Biochemist: Which surface of the target, adenylate cyclase from Microbacterium, does this 94-residue minibinder cover?

The target sequence: MTTDAGASEPAASEPAASEPQRTFEVERKYDADADTPLPDWSAVPGIIRVSAGEPRELDARYFDTVDAALARAGVALRRRTGGPDAGWHIKGPRQGDGRLELGWPLDVDDQMPEAVAAAVAQWTTAELQPLARIENSRVAFHLSNAQGVVAEFVDDHVRATDLRAGRQRSWREWEMELGPAAPTDDAGRDAFFTAVEQAVRASGGRPPSSGSKLARALGA

The starting binder: MSLREDVREAIEEVNLSKEEKLQVLILAHFLYALEPNPEERKELIEEIKPRLSEDARRLYKRADEIIEKYAEEEGGEFAAAEELLEEGREILSE

Folding the sequences together gives this model.
Amino acid sequence: MTTDAGASEPAASEPAASEPQRTFEVERKYDADADTPLPDWSAVPGIIRVSAGEPRELDARYFDTVDAALARAGVALRRRTGGPDAGWHIKGPRQGDGRLELGWPLDVDDQMPEAVAAAVAQWTTAELQPLARIENSRVAFHLSNAQGVVAEFVDDHVRATDLRAGRQRSWREWEMELGPAAPTDDAGRDAFFTAVEQAVRASGGRPPSSGSKLARALGA
Amino acid sequence: MSLREDVREAIEEVNLSKEEKLQVLILAHFLYALEPNPEERKELIEEIKPRLSEDARRLYKRADEIIEKYAEEEGGEFAAAEELLEEGREILSE
Repeated sequence: MTTDAGASEPAASEPAASEPQRTFEVERKYDADADTPLPDWSAVPGIIRVSAGEPRELDARYFDTVDAALARAGVALRRRTGGPDAGWHIKGPRQGDGRLELGWPLDVDDQMPEAVAAAVAQWTTAELQPLARIENSRVAFHLSNAQGVVAEFVDDHVRATDLRAGRQRSWREWEMELGPAAPTDDAGRDAFFTAVEQAVRASGGRPPSSGSKLARALGA
Repeated sequence: MSLREDVREAIEEVNLSKEEKLQVLILAHFLYALEPNPEERKELIEEIKPRLSEDARRLYKRADEIIEKYAEEEGGEFAAAEELLEEGREILSE
């Protein structure tokens, strides 16, 4: 899915179809200190290649109503730039390690595309306002087997601003997100993540302190 | 039987934490908002089901049944889904 993040086609902003790209993300997060070494992924069973790190400078801006209508509905709305999946995203509720995400490409200006506004209207018609800004210096690695990318590991150095409270927070975290060549059955996915967690612990990584960057940005 | 009573029963029939129960109700509401077409919505839940525990699947099925049962009374499937989530939040906060 790395080449279809909506950047490769100027999907017509015109005739109608502003249907989002739907992605079911399956991932786990980990906390790390600034000096924690990266885990050794070569020992994870089934992985035959780990790519060189690819740096990305991500800038995500989150929006919600004054009374947090989107958060109450279990969703988050953001506009993110700087990576291969740059776009507007609606992130759905998490179920276990998974969540549904809707994505639309960036428009030519900073305005929210009509299609995104229409989708948000299903949850709220109240005015959306800035909620948080999350800047993230990310380095991405692909873990591959013979069939392709099993997972993407990212090393995130985050600087977040809670725009409503006027507070800044910074931290480092890791994410492991399953890719197209990942196991498709429960046992396989559990075995993969078990091996990942062993490598994470061996390097000094810890269980996550928060379920999302947005929640952590807001002090949750 | 009322929607609230059915939601309470559904919540009590599964072995999940309060937070897990709420997340399943939020998921049901989210899928009804996202995909009004029942056939397309069924496809979405089938992609999600492998990541749900058995009890979460049972609660989702009950939530879906409750939404369908009260859709006419509430003024539509989405309205019933909204009421289910509101009642679920209240019950789980008791």

Structural biologist: It covers several strands, an adjoining loop and nearby helices, a surface mixing hydrophobic and polar side chains. All structures and binding effects here are computed, and would need experiments to confirm them. Each trial modifies the best design so far, the reference, and is compared with it.

Biochemist: On the binder's second helix, Val24 grazes target Gln95, while Leu27 rests against target Pro93 and Gln95. Is V24H with L27N harmful or helpful?

Structural biologist: Very harmful, the predictions suggest. No reliable binding arrangement emerges, so the new contacts are unknown. Losing leucine's hydrophobic cover of the loop may matter, but the swaps cannot be judged separately.

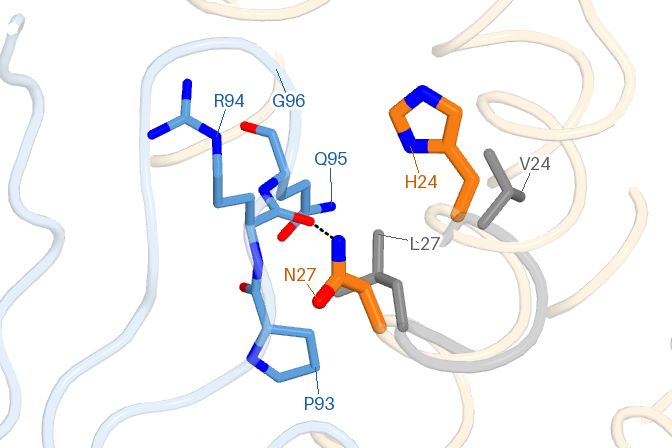
V24H and L27N near target Pro93, Arg94 and Gln95, with old side chains gray, new ones orange and target residues blue. Each close-up shows one of several predicted models, with close polar atoms joined by dashes; the discussion ignores those that don't recur across predictions.

Biochemist: On the same helix, Phe30 nestles among target Val75, Gly92, Pro93, Leu100 and Trp123. Does F30I make the binder less effective?

Structural biologist: Yes, it is predicted to be far less effective, and it cannot be placed on the target with confidence. The smaller, branched isoleucine probably cannot fill the space the flat ring occupies.

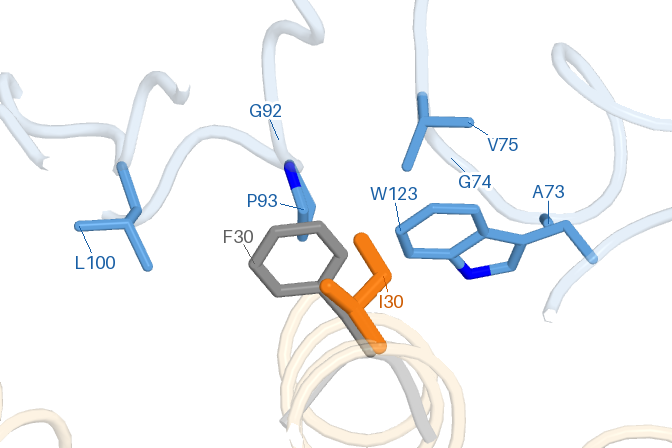
F30I, overlaid on the reference pose, among target Val75, Gly92, Pro93, Leu100 and Trp123.

Biochemist: Also on that helix, Ile26 touches target Pro93, and Ala33 touches target Trp123. Would I26L with A33Y count as affinity maturation?

Structural biologist: No, predicted affinity stays about flat, so the reference stands. Both keep their partners, while Leu26 adds target Ala73 and Gly74, and Tyr33 adds target Gln122. The extra contacts may be worth little, or the swaps may offset each other.

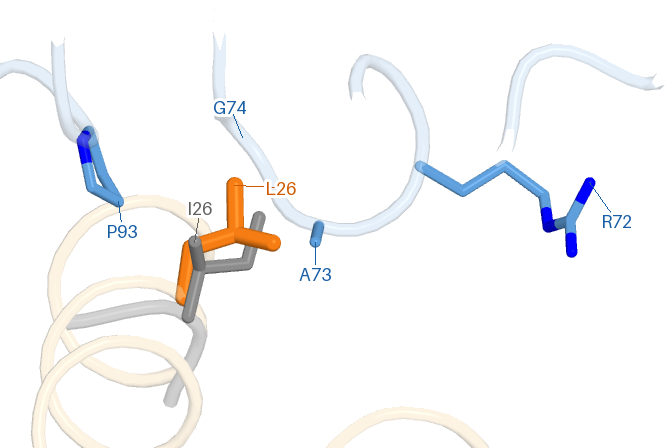
I26L beside target Ala73, Gly74 and Pro93.

Biochemist: Arg51, on the binder's third helix, lies against target Phe24 and Val26, close to target Arg189. What is the impact of R51Y on binding strength?

Structural biologist: Computed binding strength increases, and this becomes the reference. Tyr51 keeps both hydrophobic partners and also leans on Arg189. It likely helps by removing repulsion between positive charges while offering a ring suited to that patch.

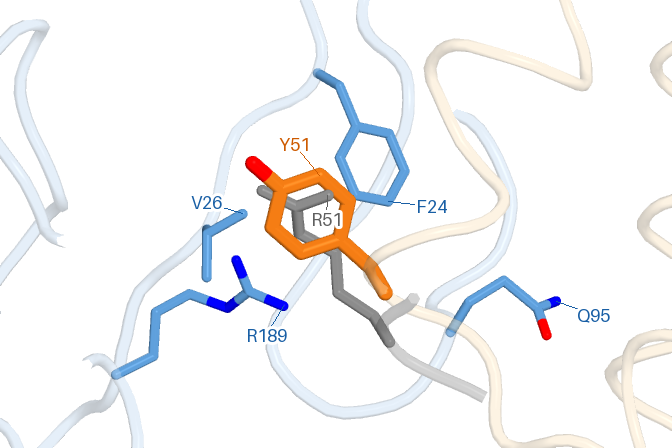
R51Y beside target Phe24, Val26 and Arg189.

Biochemist: Binder Ile26 meets target Pro93, and Phe78, on the binder's fifth helix, meets target Gln122. How would I26G with F78H change the interaction?

Structural biologist: They are predicted to strengthen it, and both carry forward. Gly26 only skims target Ala73 and Pro93, whereas His78 stays against Gln122 and hydrogen-bonds to its backbone. Elsewhere, binder Gln23, Phe30 and Leu85 gain target Arg94, Leu102 and Ala73 respectively, though other contacts go, including binder Leu27's with Pro93. The new bond or a resettled helix could be responsible; neither swap is isolated.

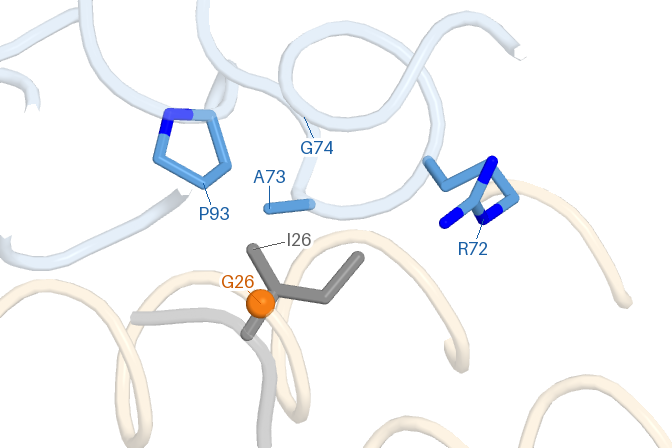
I26G beside target Ala73 and Pro93.

Biochemist: Gln23, on the binder's second helix, lies along target Arg94, and its backbone hydrogen-bonds to target Gln95. Would you expect Q23V to destabilise the complex?

Structural biologist: Yes, I expect it to be greatly destabilised. Val23 touches Gln95 but loses the hydrogen bond and Arg94, and binder Phe30 loses target Leu102. A short, branched side chain probably lacks the reach to hold this loop.

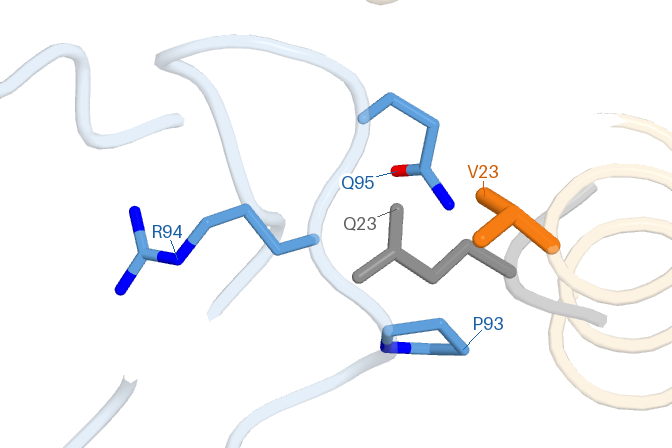
Q23V beside target Pro93, Arg94 and Gln95.

Biochemist: Leu85, on the binder's fifth helix, contacts target Ala73. Does L85F help or harm?

Structural biologist: Neither, going by the prediction, so leucine stays. Phe85 also reaches target Arg72, but binder Arg89 loses its hydrogen bond to that residue's backbone. Gains and losses here and around target Gln122 and Trp123 may cancel.

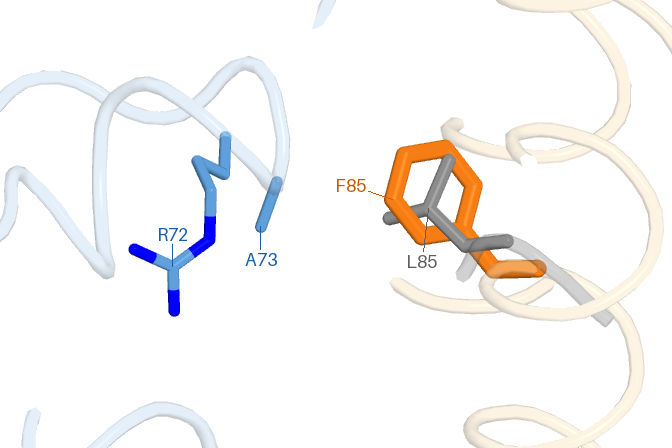
L85F beside target Arg72 and Ala73.

Biochemist: Binder Val24 lightly brushes target Gln95, and binder Ala33 sits against target Trp123. Does V24N with A33Y make binding less effective?

Structural biologist: Yes, much less effective in the model. Asn24 still brushes Gln95 and Tyr33 adds target Gln122, but binder His29 loses Trp123, Phe30 loses target Leu102, and His78 loses its bond to the Gln122 backbone. Since A33Y was tolerated in another pairing, suspicion falls on losing Val24, which may support the binder's fold, though the reference has also changed.

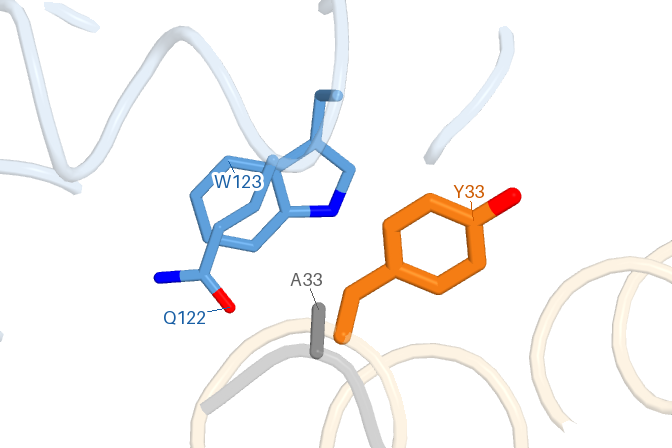
A33Y beside target Gln122 and Trp123.

Biochemist: Glu35, in a binder loop, forms a salt bridge with target Arg22. Would E35F mature affinity?

Structural biologist: Yes, predicted affinity improves, making this the reference. Phe35 lies against Arg22 and target Leu102. Binder His29 gains a hydrogen bond to target Trp123, Leu34 reaches target Ala119, and Ala33 trades Trp123 for target Gln122. A ring covering leucine and the long arginine side chain plausibly outweighs a salt bridge that competes with water.

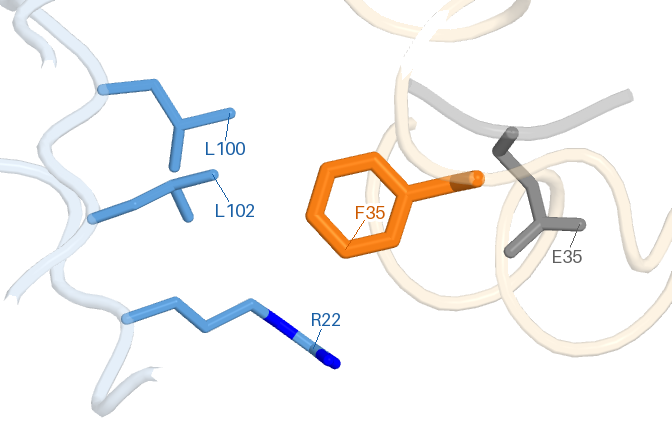
E35F beside target Arg22, Leu100 and Leu102.

Biochemist: Binder Ala33 now adjoins target Gln122. What does A33M do to binding strength?

Structural biologist: Modelled binding strength decreases. Met33 touches both Gln122 and target Trp123, but the hydrogen bonds from binder His29 to Trp123 and binder His78 to the Gln122 backbone disappear. Extra bulk may disturb those neighbours in this reference, even though the starting design accommodated tyrosine alongside I26L.

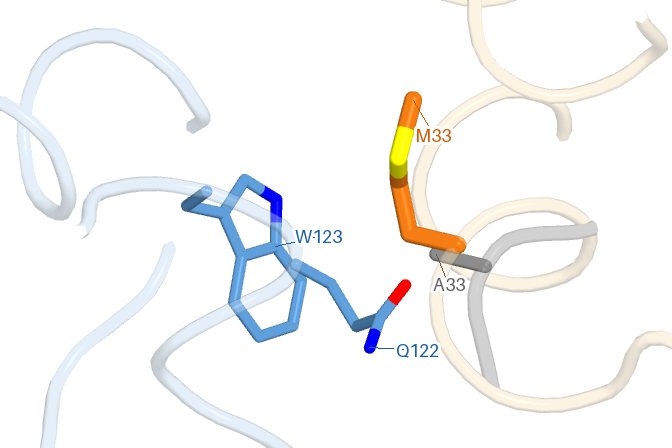
A33M beside target Gln122 and Trp123.

Biochemist: Binder His78 sits against target Gln122, hydrogen-bonding to its backbone and side chain. How would H78P alter the interaction?

Structural biologist: It is predicted to change little, and histidine stays. Pro78 hardly reaches Gln122, so those bonds appear dispensable. That cautions against using them to explain the earlier outcomes.

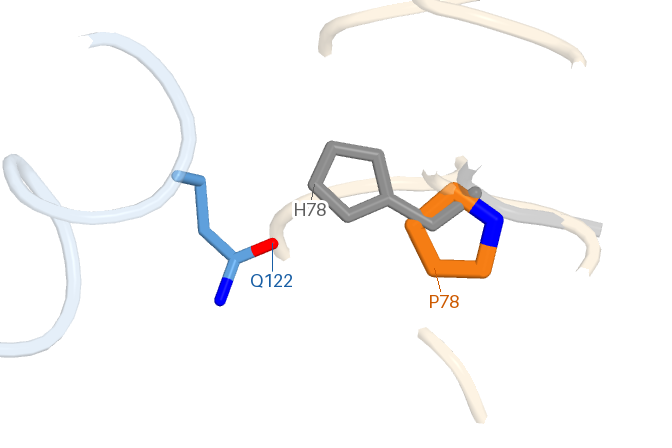
H78P beside target Gln122.

Biochemist: Glu82, on the binder's fifth helix, makes only glancing contact with target Gln122. Should E82K destabilise the complex?

Structural biologist: No, computed stability stays about the same, and the reference is kept. Lys82 just skims Gln122 and target Trp123, so the position is probably too peripheral for a charge reversal to matter.

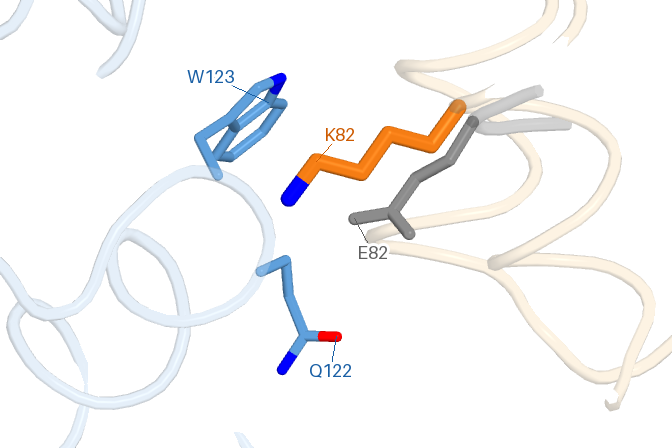
E82K beside target Gln122 and Trp123.

Biochemist: Ile48, on the binder's third helix, rests on target Phe24. Is I48P helpful or harmful?

Structural biologist: Severely harmful, by prediction. Pro48 still meets Phe24, so the contacts don't explain it. Proline lacks the backbone hydrogen that helical bonding needs, and may distort this helix.

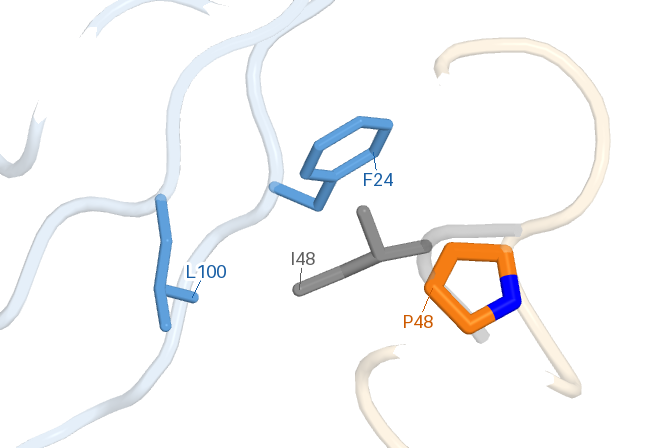
I48P beside target Phe24 and Leu100.

Biochemist: Binder Ala33 touches target Gln122, and Leu52, in a binder loop, touches target Gln95. Does A33K with L52S leave the binder less effective?

Structural biologist: Yes, it is expected to bind less well. Lys33 adds a hydrogen bond to the Gln122 backbone, but binder His78 loses its bonds to that residue, and Ser52 scarcely reaches Gln95. Crowding by lysine, lost cover from leucine, or both could account for it.

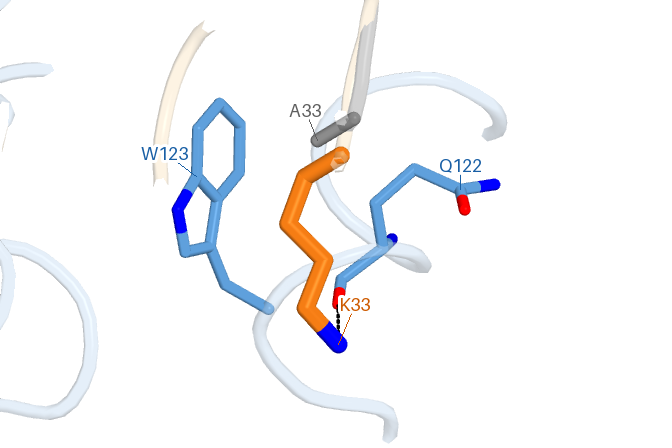
A33K beside target Gln122 and Trp123.

Biochemist: Binder Gln23 still contacts target Arg94 and bonds through its backbone to target Gln95. Is Q23H an affinity-maturing swap?

Structural biologist: No, modelled affinity is roughly level, so glutamine remains. His23 preserves both interactions, touches target Pro93 and hydrogen-bonds to the Arg94 backbone. Unlike valine, it seems to have the reach and polarity to stand in for glutamine.

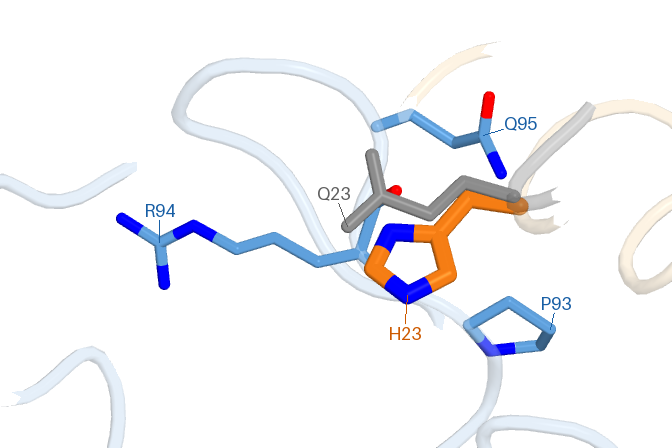
Q23H beside target Pro93, Arg94 and Gln95.

Biochemist: Binder Phe35 covers target Arg22 and Leu102. How does F35A affect binding strength?

Structural biologist: Predicted strength falls. Ala35 has no lasting contact with the target, binder His29 loses its bond to target Trp123, and binder Leu34 and Leu44 lose target Ala119 and Leu100 respectively. This suggests the ring itself contributes, beyond any benefit from removing glutamate.

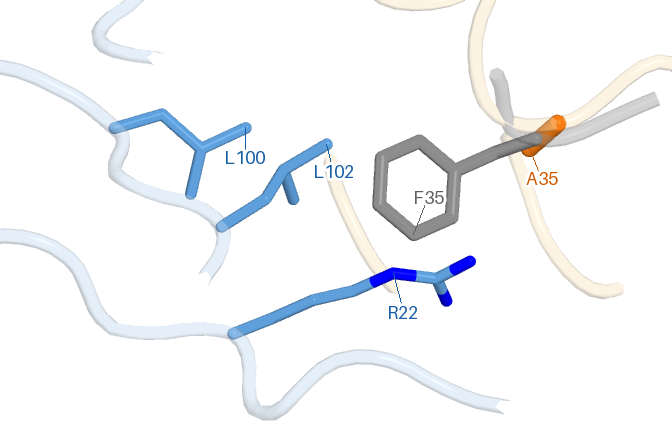
F35A beside target Arg22, Leu100 and Leu102.

Biochemist: Binder Gln23 holds target Arg94 and Gln95, while binder Phe30 is surrounded by target Val75, Ile90, Gly92, Pro93, Leu100, Leu102 and Trp123. Would you expect Q23W with F30H to destabilise the complex?

Structural biologist: Yes, the predicted destabilisation is large, with no dependable bound structure to inspect. A smaller, polar histidine probably suits that hydrophobic pocket poorly, though the bulky tryptophan may also contribute.

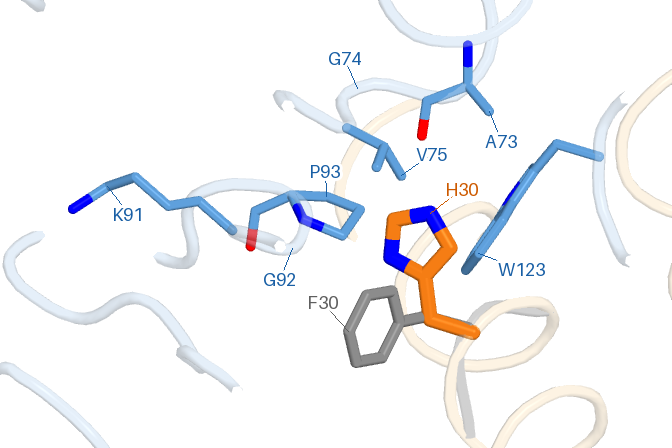
F30H, overlaid on the reference pose, among target Val75, Gly92, Pro93 and Trp123.

Biochemist: Which design ranks best overall?

Structural biologist: The one carrying I26G, E35F, R51Y and F78H. It is predicted to bind far better than the start, with a confidently modelled interface.

Its sequence: MSLREDVREAIEEVNLSKEEKLQVLGLAHFLYALFPNPEERKELIEEIKPYLSEDARRLYKRADEIIEKYAEEEGGEHAAAEELLEEGREILSE

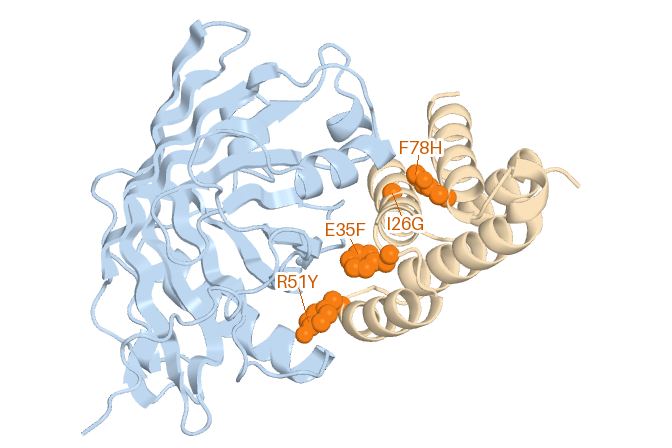
The final complex, with the target pale blue, the binder pale orange and the side chains changed by I26G, E35F, R51Y and F78H as orange spheres.

Biochemist: So what does this target want from a binder?

Structural biologist: The predictions favor aromatic rings at three binder positions: Phe30 in the pocket lined by target Val75, Leu100 and Trp123; Phe35 over target Arg22 and Leu102; and Tyr51 against target Phe24, Val26 and Arg189. They also favor glutamine or histidine at binder position 23, along target Arg94 and Gln95. Gly26 and His78 help as a pair, although positions 78, 82 and 85 each tolerate a further swap. Keeping binder Val24, Leu27 and Leu52 looks prudent, on evidence from paired swaps only.

On the binder, they argue against shrinking the rings at 30 and 35, valine at 23, proline at 48, longer side chains at 33 in the improved design, and positive charge at 51 beside target Arg189. Extra contacts alone are a poor guide to predicted binding, because a larger side chain can cost its neighbours theirs.